A nanobody against a Saccharibacteria thioredoxin-like protein

The nanobody covered a short helical stretch and the adjoining loop of a thioredoxin-like fold domain-containing protein from Candidatus Saccharibacteria, a surface where hydrophobic and charged side chains lie close together. All structures and binding effects described here were computed, not measured.

Target sequence: MRVVIVVKQHSEFASEAEVWKRDFEYEARKEVELIDPETIDGEMFARARDIVQYPTVLVLQDDGMVVKKWAGRPLPQISEVKYVIREV

Starting nanobody: EVQLVESGGGLVQPGGSLTLSCAASGFSISDYSVAWYRQAPGKKRELVAGIYSYGTTLYMDSVKGRFTISRDNAKNSVYLQMNSLRAEDTAVYYCAAQRTPLGYGSYWGQGTLVTVSS

Here is the predicted structure of the unmutated complex.
């Protein structure tokens, strides 16, 4: 299971995403990946998964399949994401 | 010196075809994801198609079924075959490369103009 935040690095939401990442990693002991959709790989990642709103939080299987998506603000509660990870 | 060079642009009638080429020099394209972008007059640059270093392809809905991206690592090149061209495909086309999965920074070509007009 992978936890990813798709967020523009140079946007007003980048700091919010970084705080959420820090808090989630502390609480869940699981790495969160930040992906910037303004990079080539980030845009390809986002477009392959129909992500058009930022920020977006994702839970993925290791093969890249989307398990759950929370598009836009507010970012999901950390407990909600932890629950999804324990279910799968 | 590191370069990406696009070629193959030109004037074509609606329904026509063009093949764009993106040739890398000064580095090996094999470790890179490559994407084609386009920018029409007065519009923002947009992603058209991409190919990962491991070969998986991606197409925007506006070009699915008409465009095909491919890579030839032995020729250090990526290609965009454009079929059934329409007036709305008129744009400057850019290729861009970024190292996958851990690379940051990107290389961009200078662009090649595609004009679809009667």

Numbering runs sequentially along each chain and follows no antibody scheme. All mutations were in the binder, and target residues are marked as such. Each step was compared with the baseline, the best design up to that point.

Step 1. Ile29Leu/Thr56Ile/Leu58Tyr changed two residues without steady target contacts, in CDR1 and CDR2, along with Leu58 of CDR2, which lay against target Met44, Arg47 and Ala48. The combination was predicted to be strongly advantageous and became the baseline. Tyr58 kept the same partners, perhaps covering them better with its broad ring. Elsewhere, binder Tyr52 and Gln98 gained packing against target Asp41 and Thr39 respectively, while binder Ser33, Met60 and Ala96 lost packing. No single mutation could be credited.

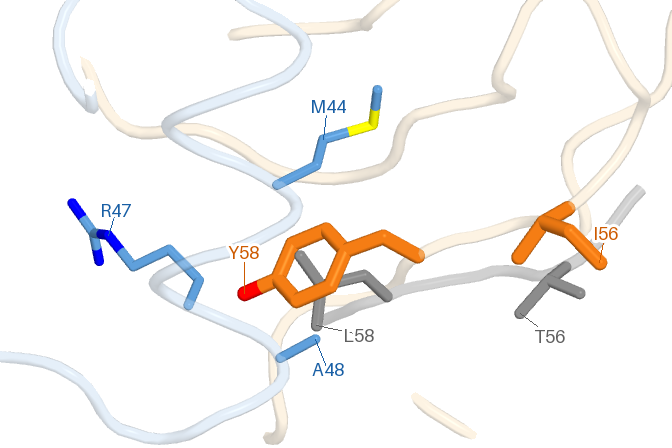
Leu58Tyr and Thr56Ile with target Met44, Arg47 and Ala48, showing old side chains in gray, new ones in orange and target residues in blue. The close-ups each come from a single predicted structure, whose polar contacts are dashed; the description keeps to bonds found in a majority of the models.

Step 2. Ser33Arg/Gly50Trp/Thr100Asn replaced a CDR1 serine hydrogen-bonded to target Asp41, a CDR2 glycine grazing target Met44 and a CDR3 threonine grazing target Asp41. The prediction was severely damaging, and no reliable pose emerged. Arginine and tryptophan may have been too bulky for sites so near the helix.

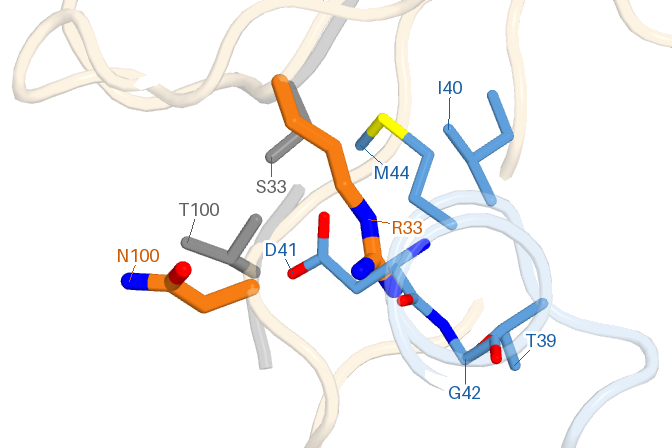
Thr100Asn and Ser33Arg, laid onto the earlier pose, with target Thr39, Ile40, Asp41 and Met44.

Step 3. Tyr52Met/Tyr58Met/Thr100Gln removed two CDR2 rings and lengthened the side chain beside target Asp41. Tyr52 had rested on target Asp41 and Met44 and hydrogen-bonded to the target backbone at Asp41 and Phe45; Tyr58 had covered target Met44, Arg47 and Ala48. This was predicted to be highly damaging. The binder could not be placed confidently, possibly because flexible methionines replaced the flat rings poorly.

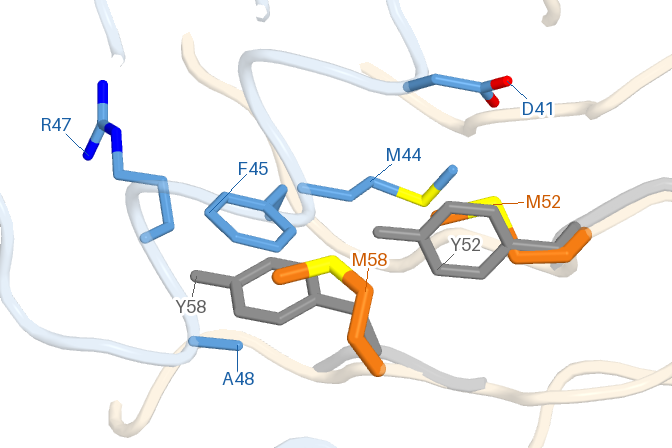
Tyr52Met and Tyr58Met, laid onto the earlier pose, with target Asp41, Met44, Phe45, Arg47 and Ala48.

Step 4. Tyr52Met/Ile56Ser exchanged the tyrosine over target Asp41 and Met44, together with an isoleucine that had no steady partner. The pair was predicted to be damaging. Met52 still lay against target Met44 but lacked the tyrosine's backbone hydrogen bonds and its contact with target Asp41, an uncompensated loss that may explain the decline.

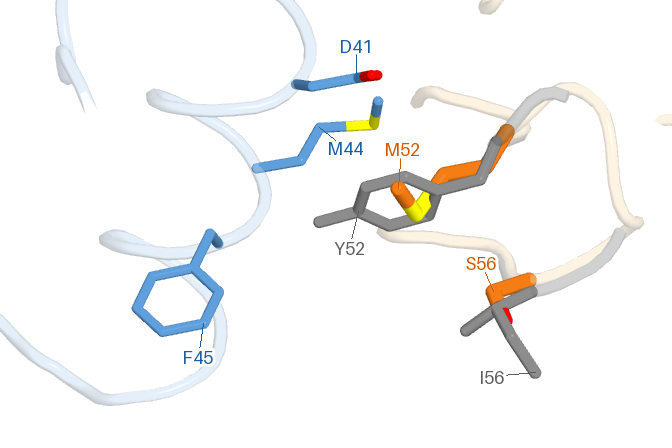
Tyr52Met and Ile56Ser with target Asp41, Met44 and Phe45.

Step 5. Ala96Val/Ala97Phe enlarged two alanines at the base of CDR3, both in marginal contact with target Ile40. The computed effect was severely damaging, with no dependable pose. The added bulk may have crowded that isoleucine or distorted the binder's loop.

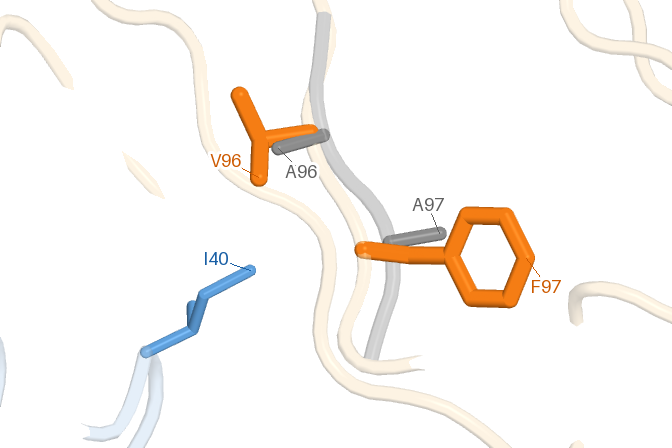
Ala96Val and Ala97Phe, laid onto the earlier pose, with target Ile40.

Step 6. Ser33Thr/Gly50Arg/Thr100Ser altered two hydroxyl-bearing residues near target Asp41 and the glycine beside target Met44. Modelling found the set strongly damaging and left the binding geometry unresolved. Arginine at position 50 was the most drastic change and a plausible source of crowding, although threonine's extra methyl could also have disturbed the hydrogen bond from position 33.

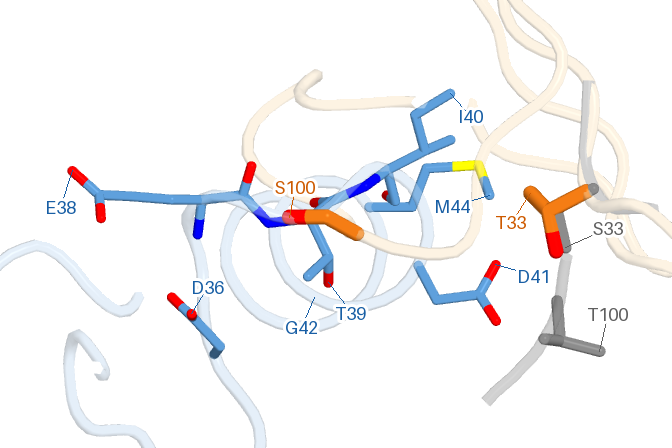
Ser33Thr and Thr100Ser, laid onto the earlier pose, with target residues including Glu38, Ile40, Asp41 and Met44.

Step 7. Gly50His/Tyr58Trp/Ala97Gly enlarged two residues that met target Met44 and trimmed the alanine brushing target Ile40. It was predicted to be very damaging. Without a trustworthy pose, contacts offered no explanation, but the repeated losses suggested little room for a large side chain at position 50.

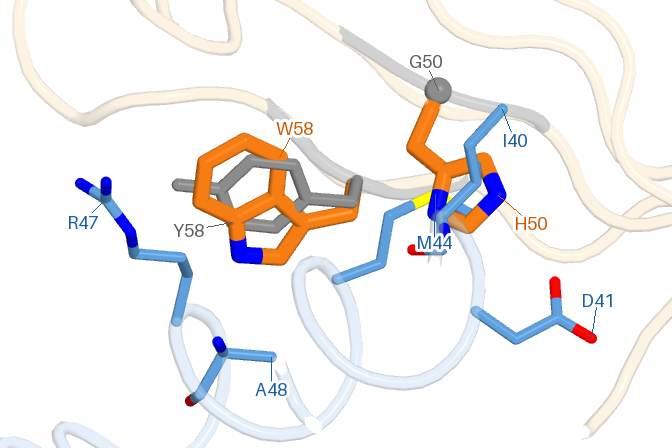
Tyr58Trp and Gly50His, laid onto the earlier pose, with target Ile40, Asp41, Met44, Arg47 and Ala48.

Step 8. Ile51Trp/Tyr52Trp replaced an isoleucine that skimmed target Met44 and the tyrosine bonded to the target backbone. A heavily damaging effect was predicted, and the complex had no convincing arrangement. Adjacent indole rings may have been more than CDR2 could accommodate.

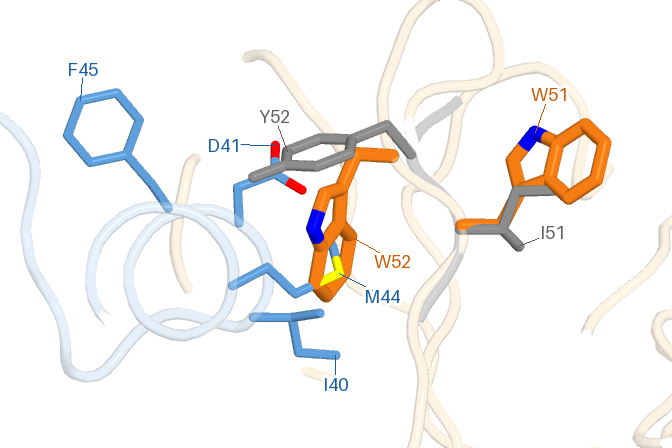
Tyr52Trp and Ile51Trp, laid onto the earlier pose, with target Ile40, Asp41, Met44 and Phe45.

Step 9. Tyr52Asn/Thr100Lys changed the ring lying on target Asp41 and Met44 and the threonine at the edge of that aspartate. The pair was predicted to be tolerated, with no clear change, so the baseline stayed. Asn52 only brushed those two residues, whereas Lys100 packed against target Asp41. A positive side chain beside the acid may have offset the loss of the ring, although no salt bridge was seen.

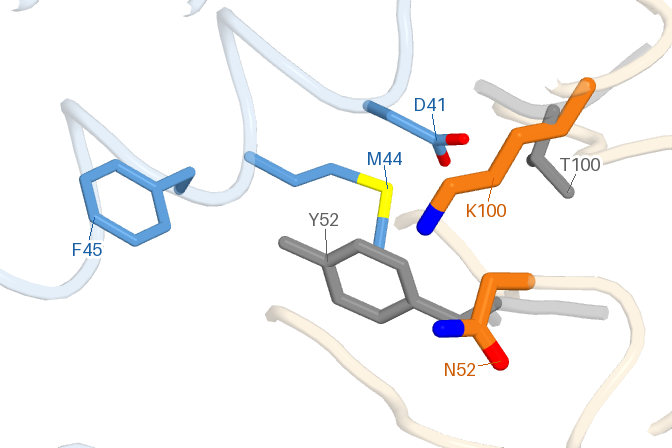
Tyr52Asn and Thr100Lys with target Asp41, Met44 and Phe45.

Step 10. Ser33Gly/Gln98Ser removed the hydroxyl bonded to target Asp41 and shortened a CDR3 glutamine, which had lain against target Thr39 and Ile40 and hydrogen-bonded to the latter's backbone. The mutations were computed to be severely damaging and gave no reliable pose. Glycine cannot make a side-chain hydrogen bond and serine lacks glutamine's reach, so both polar anchors may have been lost.

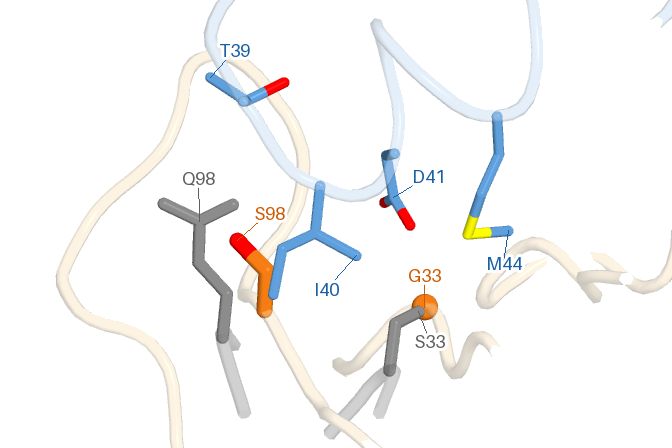
Gln98Ser and Ser33Gly with target Thr39, Ile40, Asp41 and Met44.

Step 11. Tyr58Leu/Leu102Arg restored the original residue over target Met44, Arg47 and Ala48 and replaced a CDR3 leucine with no steady contact. The predicted result was strongly damaging. Leu58 retained target Met44 and Ala48 but not Arg47, and binder Arg102 only grazed target Glu33. Binder Met60 and Ala96 regained their original packing. This mirrored step 1 and suggested that the tyrosine mattered, though the new arginine may have shared the blame.

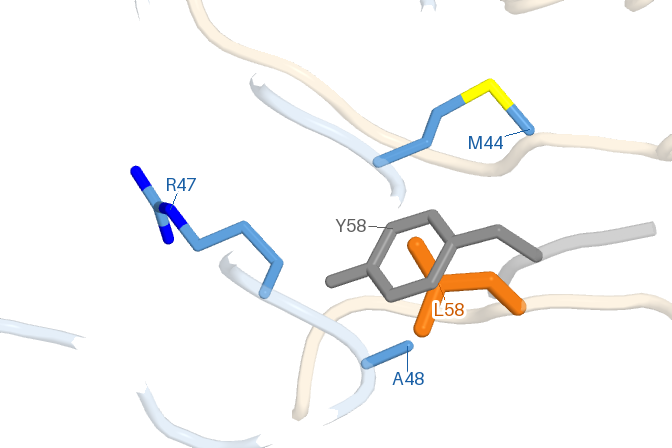
Tyr58Leu with target Met44, Arg47 and Ala48.

Step 12. Tyr52Asn/Ala97Leu exchanged the ring on target Asp41 and Met44 and the alanine near target Ile40. Together they were predicted to be highly damaging, leaving the pose uncertain. Because Asn52 had been tolerated in step 9, the likely cause was the bulk of Leu97 or the absence of a compensating Lys100.

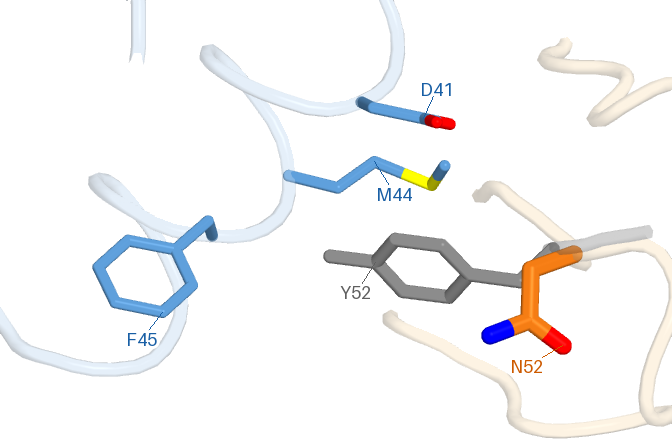
Tyr52Asn, laid onto the earlier pose, with target Asp41, Met44 and Phe45.

Step 13. Ile51Leu/Tyr58Phe/Thr100Gln altered light contacts with target Met44 and Asp41 and took the hydroxyl from the ring over target Met44, Arg47 and Ala48. The calculation marked this as severely damaging, and no credible pose was found. The hydroxyl may have mattered, or the branching at position 51, or Gln100, which was also present in step 3; these could not be separated.

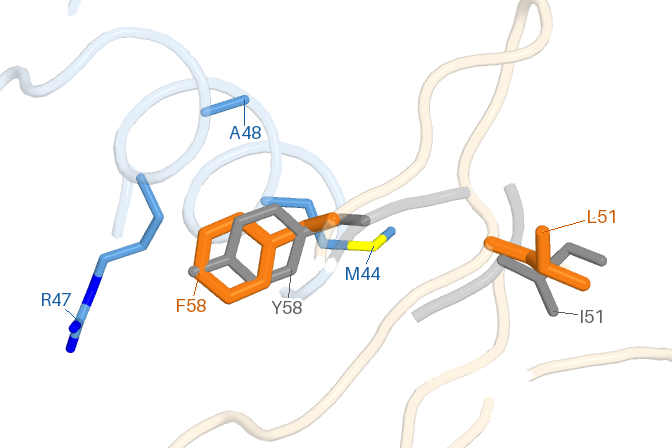
Tyr58Phe and Ile51Leu, laid onto the earlier pose, with target Met44, Arg47 and Ala48.

Step 14. Tyr52Glu/Thr100Ser/Pro101Gly replaced the tyrosine bonded to the target backbone, the threonine near target Asp41 and a CDR3 proline without a steady partner. The set was predicted to be tolerated, essentially neutral, and was not carried forward. In a shifted pose, Glu52 formed a salt bridge with target Arg49, while the Gly101 backbone hydrogen-bonded to target Asp41, which Ser100 just brushed. Binder Ser33 and Ala35 gained packing on the helix, but Tyr58 lost its packing on target Met44, as did Gln98 on target Thr39. Gains and losses apparently cancelled.

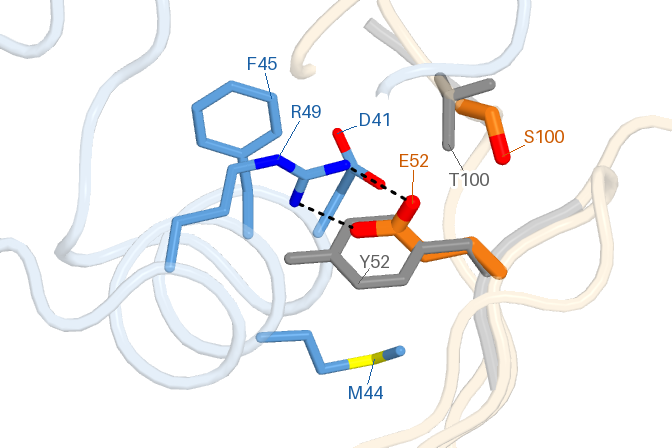
Tyr52Glu and Thr100Ser, with the old binder laid onto the new pose, beside target Asp41, Met44, Phe45 and Arg49.

Step 15. Ser33Thr/Tyr58Leu/Ala96Leu changed the serine bonded to target Asp41, the ring over target Met44, Arg47 and Ala48, and an alanine bordering target Ile40. It was predicted to be very damaging, with no well-defined complex. Each position had already figured in a large loss, so the missing ring and crowding at the smaller sites were both plausible causes.

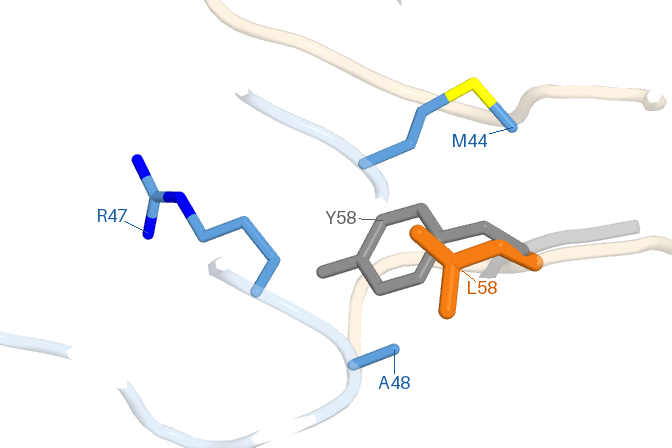
Tyr58Leu with target Met44, Arg47 and Ala48.

Step 16. Ile51Val/Ser106Lys shortened the isoleucine skimming target Met44 and lengthened a CDR3 serine that had no steady contact. The pair was predicted to be advantageous and became the baseline. Val51 kept the same faint contact, while Lys106 lay against target Ile40 and hydrogen-bonded to the backbone of target Glu38. Lysine suits such a site, since its hydrocarbon stem can cover a hydrophobic residue while its amine reaches a carbonyl. It was the likelier contributor, though it was not tested alone.

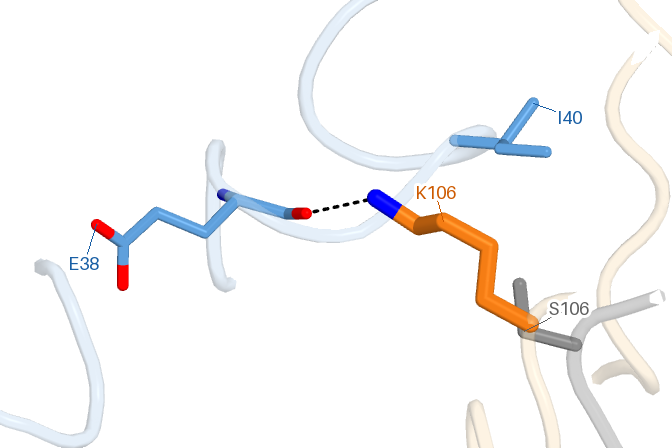
Ser106Lys with target Glu38 and Ile40.

The best design overall was Ile29Leu/Ile51Val/Thr56Ile/Leu58Tyr/Ser106Lys, combining steps 1 and 16. It was predicted to bind far better than the starting nanobody, with moderate confidence in the modelled interface.

Final nanobody: EVQLVESGGGLVQPGGSLTLSCAASGFSLSDYSVAWYRQAPGKKRELVAGVYSYGITYYMDSVKGRFTISRDNAKNSVYLQMNSLRAEDTAVYYCAAQRTPLGYGKYWGQGTLVTVSS

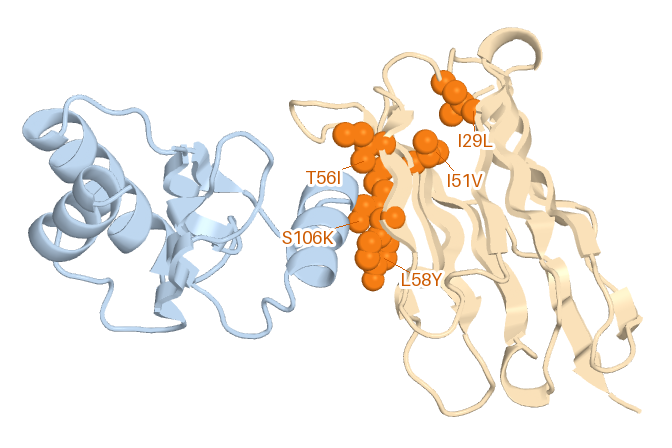
The whole final complex, with the target in pale blue, the binder in pale orange and side chains that differ from the start as orange spheres.

The predictions favored a binder that covered the helix and reached into the loop before it. On the helix, this meant tyrosine at binder position 58 over target Met44, Arg47 and Ala48, and a small hydrogen-bonding serine at 33 facing target Asp41. The framework residues Tyr37 and Leu47, never varied, both met target Glu43. Toward the loop, the preferred design had long polar side chains, Gln98 and Lys106, which lay against target Ile40 and bonded to the target backbone. Binder Tyr52 and Thr100 supplied further hydrogen bonds around target Asp41, but could be exchanged together when new contacts appeared.

The predictions disfavored combinations that put bulk at binder positions 33, 50, 96 or 97, shortened Gln98 or replaced Tyr58, even with another aromatic residue. Because every step changed several residues at once, these preferences remained inferences from grouped mutations.